Q: The target is the single-stranded DNA-binding protein from Leuconostoc.

Target sequence: MNQVQLIGRLTRDVDLRYTQSGKAVATFTLAIDRPFRRDGDERVADFIPVVMWGKTAENITALTLKGHRIAIIGSLQSRSYVDKNDTKHYVIEVNGNEFELLENKKTTPQNETELGLTEDNLPY

Starting minibinder: DSYVRFYAELFDPEEIREIVRRFARINGAKLSEKELDEIVARIKREGGRVLLRFRRGKLTVIINPQ

This is the structural model for those sequences.
């Protein structure tokens, strides 16, 4: 069994593109908070890259906005490349099969911007 | 096939109406305002987990799948 279930917030609007064959591909990052600790503890979020394909990619793009909380059901996928030294590298990403809407536009207030957790805030 | 899922209790009727309308538009399904009203009323009446499905030119609303 290879299944991943994620609940998090979109760091940006979903990036929708089409391949040469016309197949839709959506890419986005979810900000997923780790359990909050006591006052004074630094907030930590994981930033999880997700890819979705086909009609589902078009649907999530049209039905969501930056800051929306969504659920993703998918699987971990590895992809590999060989660097110039013939060393094989594996990259892990989430391939999303389904999504669930957990908020509407009316419940996406400026508070989400105040969380300060975006792809632009990543330490690197 | 094309799907979207949500819990009816998280959304008010106007929000549900917009979700259904946008899903139909993306998939090329035509819904009258009366059909939209009926779908929204059914979703609010039954509640729970909603699945919108578009398959072979047909939009289907499934409530509490599985």
């Amino acid at each position: 069994m290879n299944q991943v279930q994620l609940i998090g917030r979109l760091t940006r609007d979903v990036d929708l593109r089409y391949t040469q064959s016309g197949k839709a591909v959506a890419t986005f990052t979810l900000a997923i908070d780790r359990p909050f600790r006591r006052d004074g503890d630094e907030r930590v979020a994981d930033f999880i890259p997700v890819v979705m394909w086909g009609k589902t990619a078009e649907n999530i793009t049209a039905l969501t906005l930056k800051g929306h909380r969504i659920a993703i059901i998918g699987s971990l996928q590895s992809r590999s490349y060989v660097d110039k030294n013939d060393t094989k590298h594996y990259v892990i990403e989430v391939n999303g099969n389904e999504f669930e809407l957990l908020e509407n536009k009316k419940t996406t207030p400026q508070n989400e911007t105040e969380l300060g957790l975006t792809e632009d805030n990543l330490p690197y | 096939d094309s799907y979207v899922r949500f819990y009816a209790e998280l959304f008010d009727p106007e929000e549900i109406r917009e979700i259904v309308r946008r899903f139909a538009r993306i998939n090329g399904a035509k819904l009258s305002e009366k059909e939209l009203d009926e779908i929204v009323a059914r979703i609010k009446r039954e509640g729970g987990r909603v699945l919108l499905r578009f398959r072979r030119g047909k939009l289907t609303v499934i409530i509490n799948p599985q």

All structures here are predicted, and the binding outcomes are computed from them rather than measured.

What happens with Y3→L and V4→D in the binder?

A: The pair is predicted to impair binding, so the start remains the working design. Binder V4 sits on the first strand against target L63, F99 and L101, while binder Y3 only grazes the target. The mutant has no reliable placement. A charge in that hydrophobic patch is a likely cause, though the two mutations are not separated.

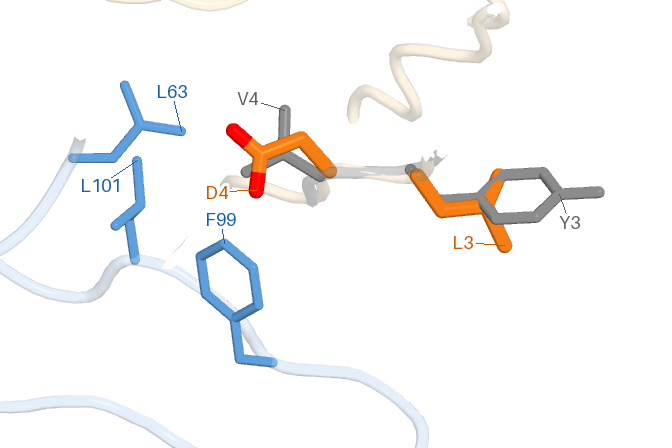
Binder V4→D and Y3→L overlaid on the earlier pose near target L63, F99 and L101, with old side chains gray, new ones orange and target residues blue. Each close-up shows one of several predicted models, with close polar atoms joined by dashes; only those that persist from model to model count as bonds in the text.

Q: What about R5→K and Y7→F on the same strand?

A: The modelled interface is essentially unchanged, and neither is kept. Like arginine, lysine forms a salt bridge with target E98, rests against E100 and shares a backbone hydrogen bond with L101. Phenylalanine still meets target E100, suggesting that the tyrosine hydroxyl adds little.

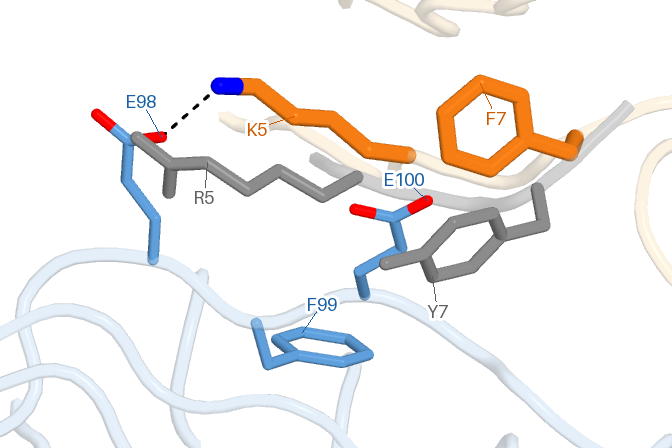
Binder R5→K and Y7→F beside target E98, F99 and E100.

Q: How does F6→N with L10→N fare?

A: The modelled interaction gets weaker, and both are dropped. Binder L10, in a loop, lies against target L102, and binder F6 brushes target E100 and L101. With two small polar side chains replacing these hydrophobic ones, the binder's position becomes uncertain. Either mutation could be responsible.

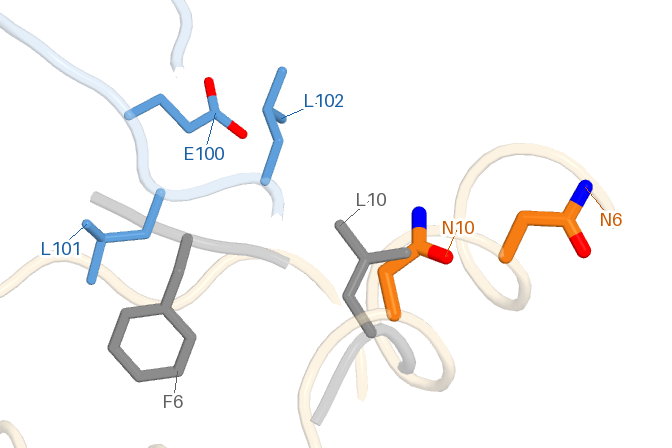
Binder L10→N and F6→N overlaid on the earlier pose, with target E100, L101 and L102.

Q: And F11→E together with I26→Q?

A: This mutant is expected to reduce affinity and is set aside. The binder's loop residue F11 covers target L101, E103 and N104, while I26 on its first helix touches target E58 and A62. No dependable bound arrangement emerges. Glutamate may be unwelcome near target E103, but its effect is not isolated.

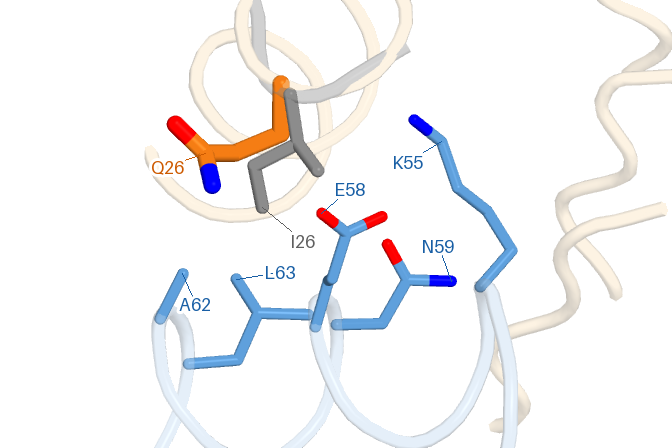
Binder I26→Q overlaid on the earlier pose, with target K55, E58, N59, A62 and L63.

Q: What does N27→S do alone?

A: It is predicted to be harmless, with no gain to carry forward. Either side chain only skims target K55 and N59. Elsewhere, binder F6 gains contact with target L101, while binder S2 loses its hydrogen bond to target N59 and binder Y7 leaves target E100.

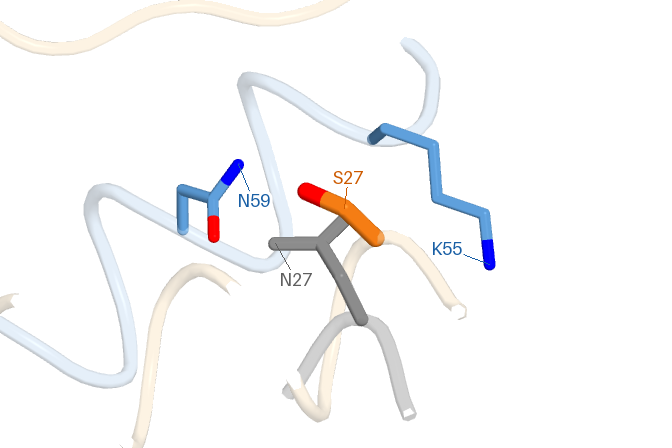
Binder N27→S near target K55 and N59.

Q: Suppose the mutations are R5→L and I26→T?

A: Predicted binding holds steady, and the working design stays. Binder L5 loses the salt bridge to target E98 but retains the contact with E100 and the backbone bond to L101. Binder T26 touches target E58 and N59, and binder Y3 gains a hydrogen bond to target E98. The salt bridge seems dispensable in this setting.

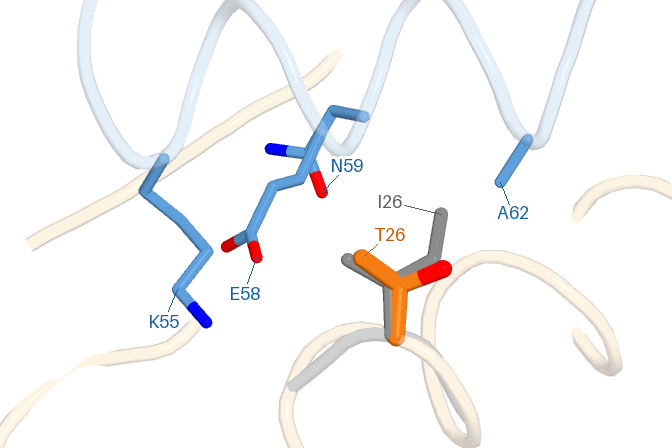
Binder I26→T, with the old binder overlaid on the new pose, near target K55, E58, N59 and A62.

Q: What if I26→T comes with F23→L instead?

A: The modelled interaction is about as strong as before, so neither is adopted. Leucine takes over the ring's contact with target N59. Threonine trades isoleucine's packing for a backbone hydrogen bond to target K55 and a hydrogen bond to N59, so this part of the target helix appears to accept a small polar neighbour.

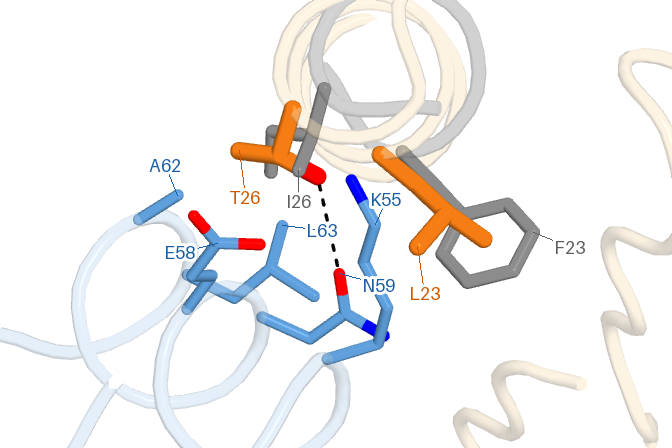
Binder I26→T and F23→L with target K55, E58, N59, A62 and L63.

Q: How about F11→L and E15→K?

A: The modelled interface deteriorates, and the mutant, which cannot be placed reliably, is discarded. Leucine offers less surface than the ring that meets target L101, E103 and N104. Binder E15 lies against target N104 and K106, where a lysine could be repelled. Both explanations are plausible.

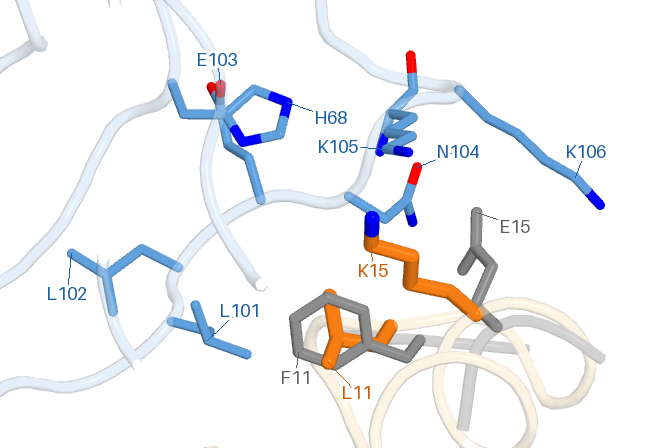
Binder F11→L and E15→K overlaid on the earlier pose, with target H68 and L101 through K106.

Q: What comes of E14→D with L51→F?

A: Expected affinity stays about level, and neither is retained. Binder E14 has no consistent partner on the target, and aspartate only just reaches target K106. Binder position 51, on the second strand, makes no lasting target contact with either side chain.

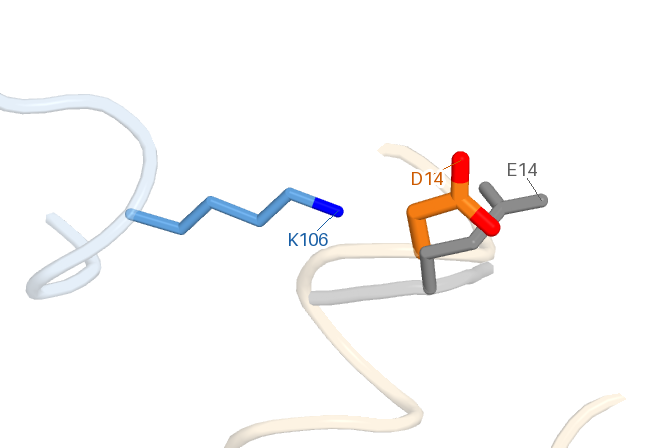
Binder E14→D near target K106.

Q: And V4→L with F23→Q?

A: Together they are predicted to be harmful and are left behind. The model no longer settles on a binding position. Leucine is hydrophobic but may fit target L63, F99 and L101 less well than the compact valine. Alternatively, the binder may miss a nonpolar side chain at position 23, beside target N59.

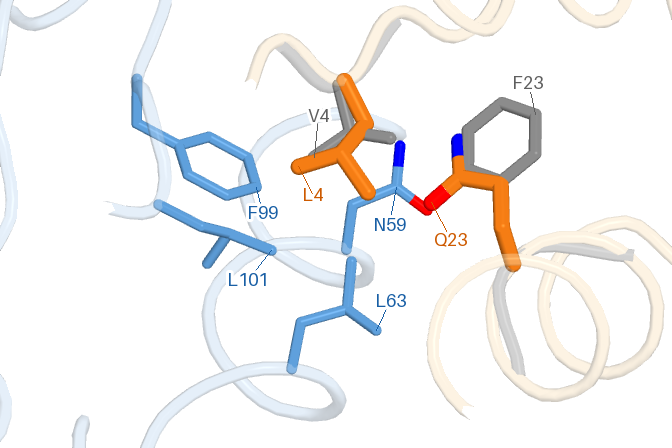
Binder V4→L and F23→Q overlaid on the earlier pose, with target N59, L63, F99 and L101.

Q: What is the effect of I19→E?

A: It is expected to reduce affinity, so isoleucine stays. Binder I19 reaches from the first helix to target L101, and with glutamate there is no trustworthy bound structure. This single mutation suggests that the site needs a hydrophobic side chain, since burying a carboxylate against leucine is costly.

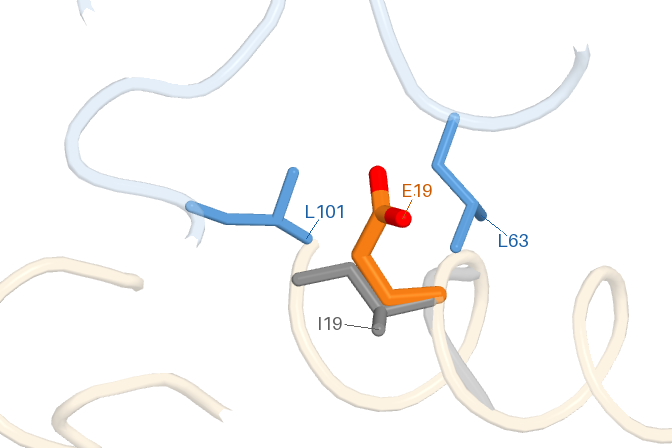
Binder I19→E overlaid on the earlier pose, with target L63 and L101.

Q: And D12→E, in the loop?

A: That is predicted to be harmless, though it is not taken up. Aspartate has only a glancing contact with target K106, and the longer glutamate keeps the charge without finding a regular partner.

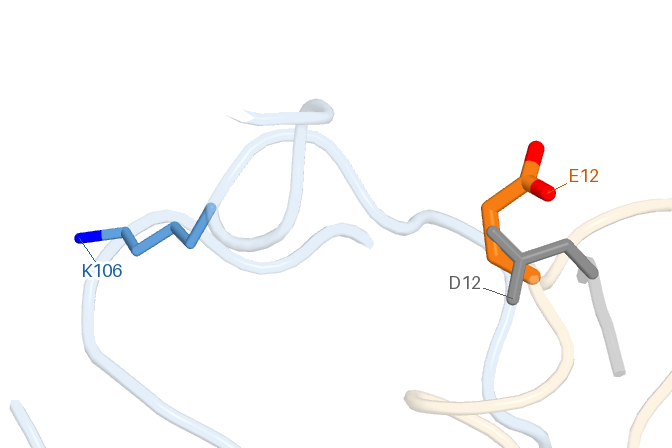
Binder D12→E near target K106.

Q: What happens with R5→E?

A: The modelled interaction gets weaker, and arginine is retained. Binder R5 pairs with target E98 and lies against E100, whereas the mutant has no convincing placement. Lysine and leucine are both tolerated in their double mutants, so repulsion from those glutamates is a likelier cause than the missing salt bridge alone.

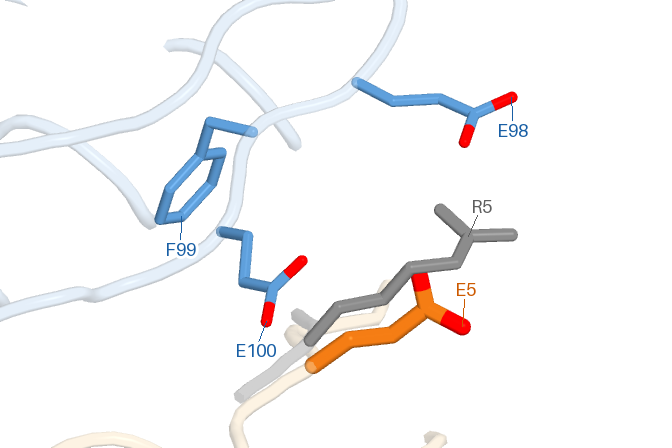
Binder R5→E with target E98, F99 and E100.

Q: How does Y3→H with F11→Q fare?

A: The modelled interface improves greatly, and this becomes the working design. Binder H3 lightly touches target N59 and E98, where tyrosine brushed N59 and F99. Binder Q11 exchanges the ring's packing for a hydrogen bond to the backbone of target L102. Binder F6 also settles against target L101, while binder R22 loosens from target L63. These modest shifts do not readily explain so large a gain, and neither mutation can take the credit alone.

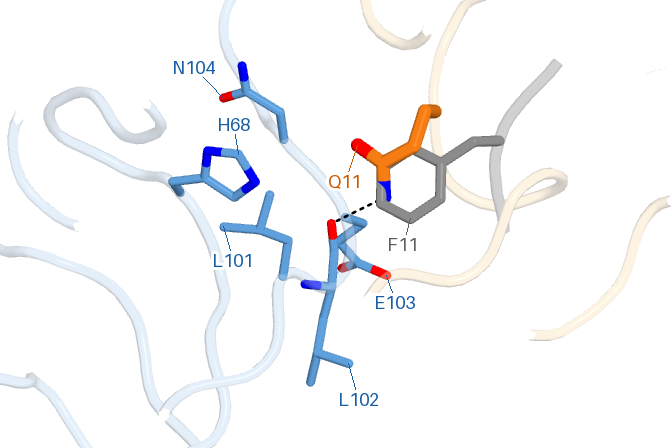
Binder F11→Q with target H68, L101, L102, E103 and N104.

Q: From there, what do L10→R and I26→V do?

A: They are predicted to improve binding, and both are carried forward. Binder V26 keeps the backbone hydrogen bond to target K55 and the contact with E58 that isoleucine has at this stage, and adds N59. Binder R10 still lies against target L102, although close to the similarly charged target R69. Binder H3 gains a hydrogen bond to target E98, while binder Q11 loses its bond to target L102 and binder Y7 leaves target E100. Which mutation helps is unresolved.

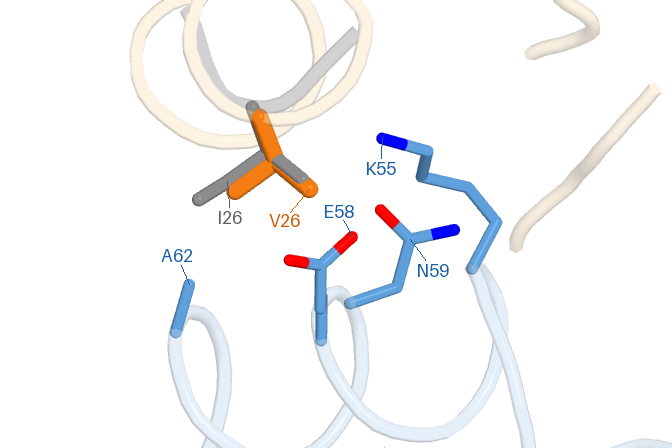
Binder I26→V with target K55, E58, N59 and A62.

Q: What about Q11→E and R22→Q?

A: This pair is predicted to impair binding and is not kept. Binder Q11 now only skims target L101 through N104, and glutamate rests against N104. Binder position 22 stays at the fringe of target A62 and L63. The contacts show no clear loss, though an extra negative charge near target E103 might contribute.

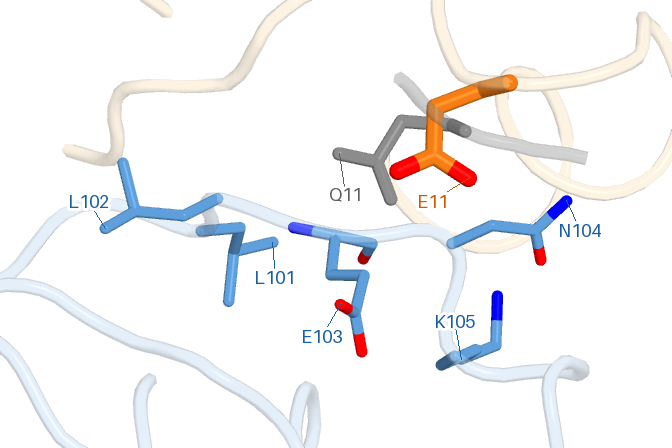
Binder Q11→E with target L101 through K105.

Q: And R22→L by itself?

A: The modelled interface deteriorates sharply, so arginine stays. Yet leucine sits more firmly against target L63 than arginine does, and binder E15 gains contact with target N104. The contacts do not explain the result, which shows that added hydrophobic packing need not improve a prediction.

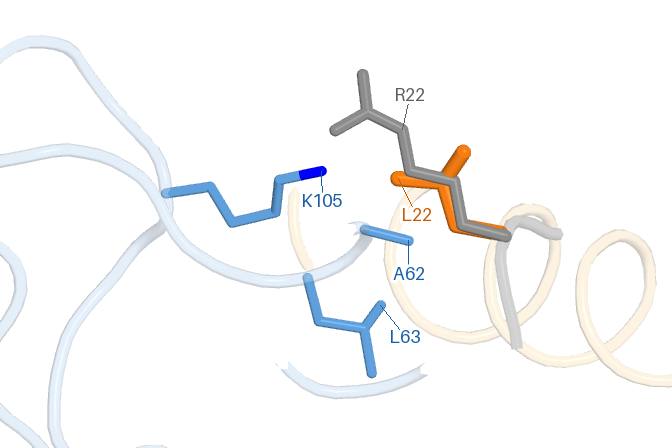
Binder R22→L with target A62, L63 and K105.

Q: What does Q11→F do?

A: It is expected to enhance affinity and joins the working design. The restored ring spreads across target L101, L102, E103 and N104, which glutamine only brushes, and binder E15 gains a hydrogen bond to target N104. A broad aromatic face seems to suit this stretch. This also hints that Y3→H drives the earlier large gain, although the binder has changed in between.

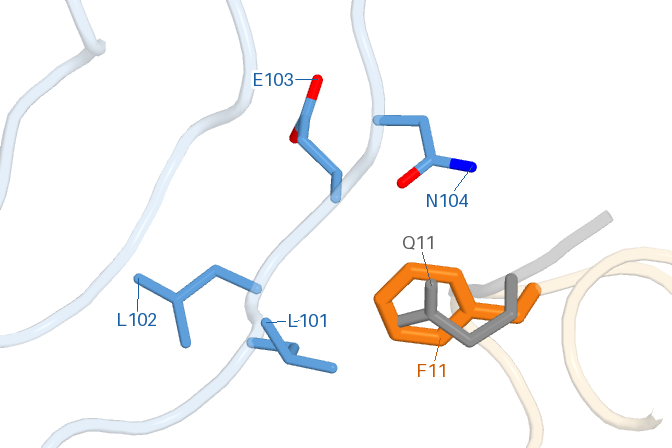
Binder Q11→F with target L101, L102, E103 and N104.

Q: How about L59→F?

A: Predicted binding is much the same, and leucine stays. This position on the binder's third strand has no persistent target contact in either form. Binder F23 picks up a contact with target L63, without evident benefit.

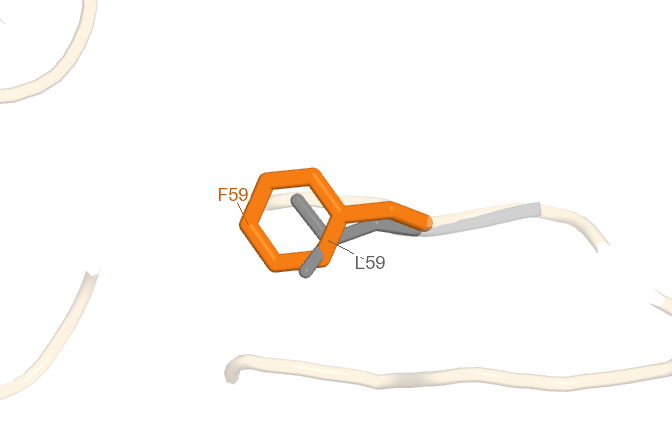
Binder L59→F, with no target residue close enough to be drawn.

Q: Which design comes out best overall?

A: It carries Y3→H, L10→R and I26→V, with the original F11 restored. Its interface is confidently modelled, and its predicted binding is far better than that of the start.

Final sequence: DSHVRFYAERFDPEEIREIVRRFARVNGAKLSEKELDEIVARIKREGGRVLLRFRRGKLTVIINPQ

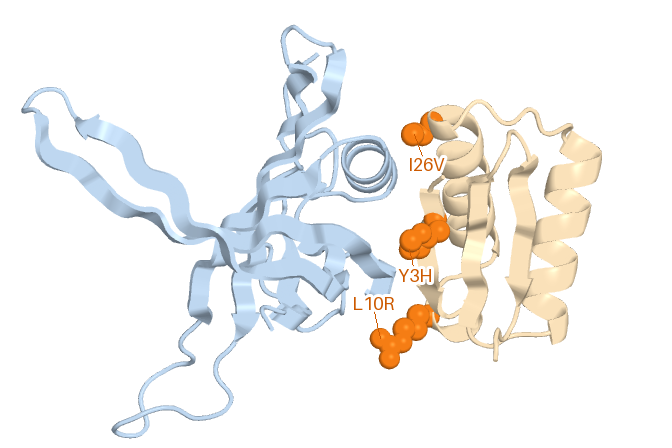
The final complex, with the target pale blue, the binder pale orange and side chains that differ from the start as orange spheres.

Q: What does this target want from a binder?

A: The predictions favor a binder strand running along target E98 to L101, with a backbone hydrogen bond from binder position 5 to target L101. Hydrophobic side chains surround that target leucine: binder V4, F6, I19 and an aromatic F11, with the valine also reaching target L63 and F99. Beside them, binder R5 and R49 form salt bridges with target E98 and E100 respectively, although position 5 also appears to accept lysine or leucine. Histidine at binder position 3, against target E98, accompanies the largest gain.

Along the target helix, the predictions favor a mixture of packing and polar contacts. Binder S2 and N27 hydrogen bond to target N59, while binder F23 and a compact V26 lie against it.

They disfavor glutamate at binder positions 5 and 19, and leucine in place of binder R22. Acidic residues at binder positions 4 and 11 also look best avoided, as do a larger side chain at 4 and a positive one at 15, but that evidence comes only from paired mutations.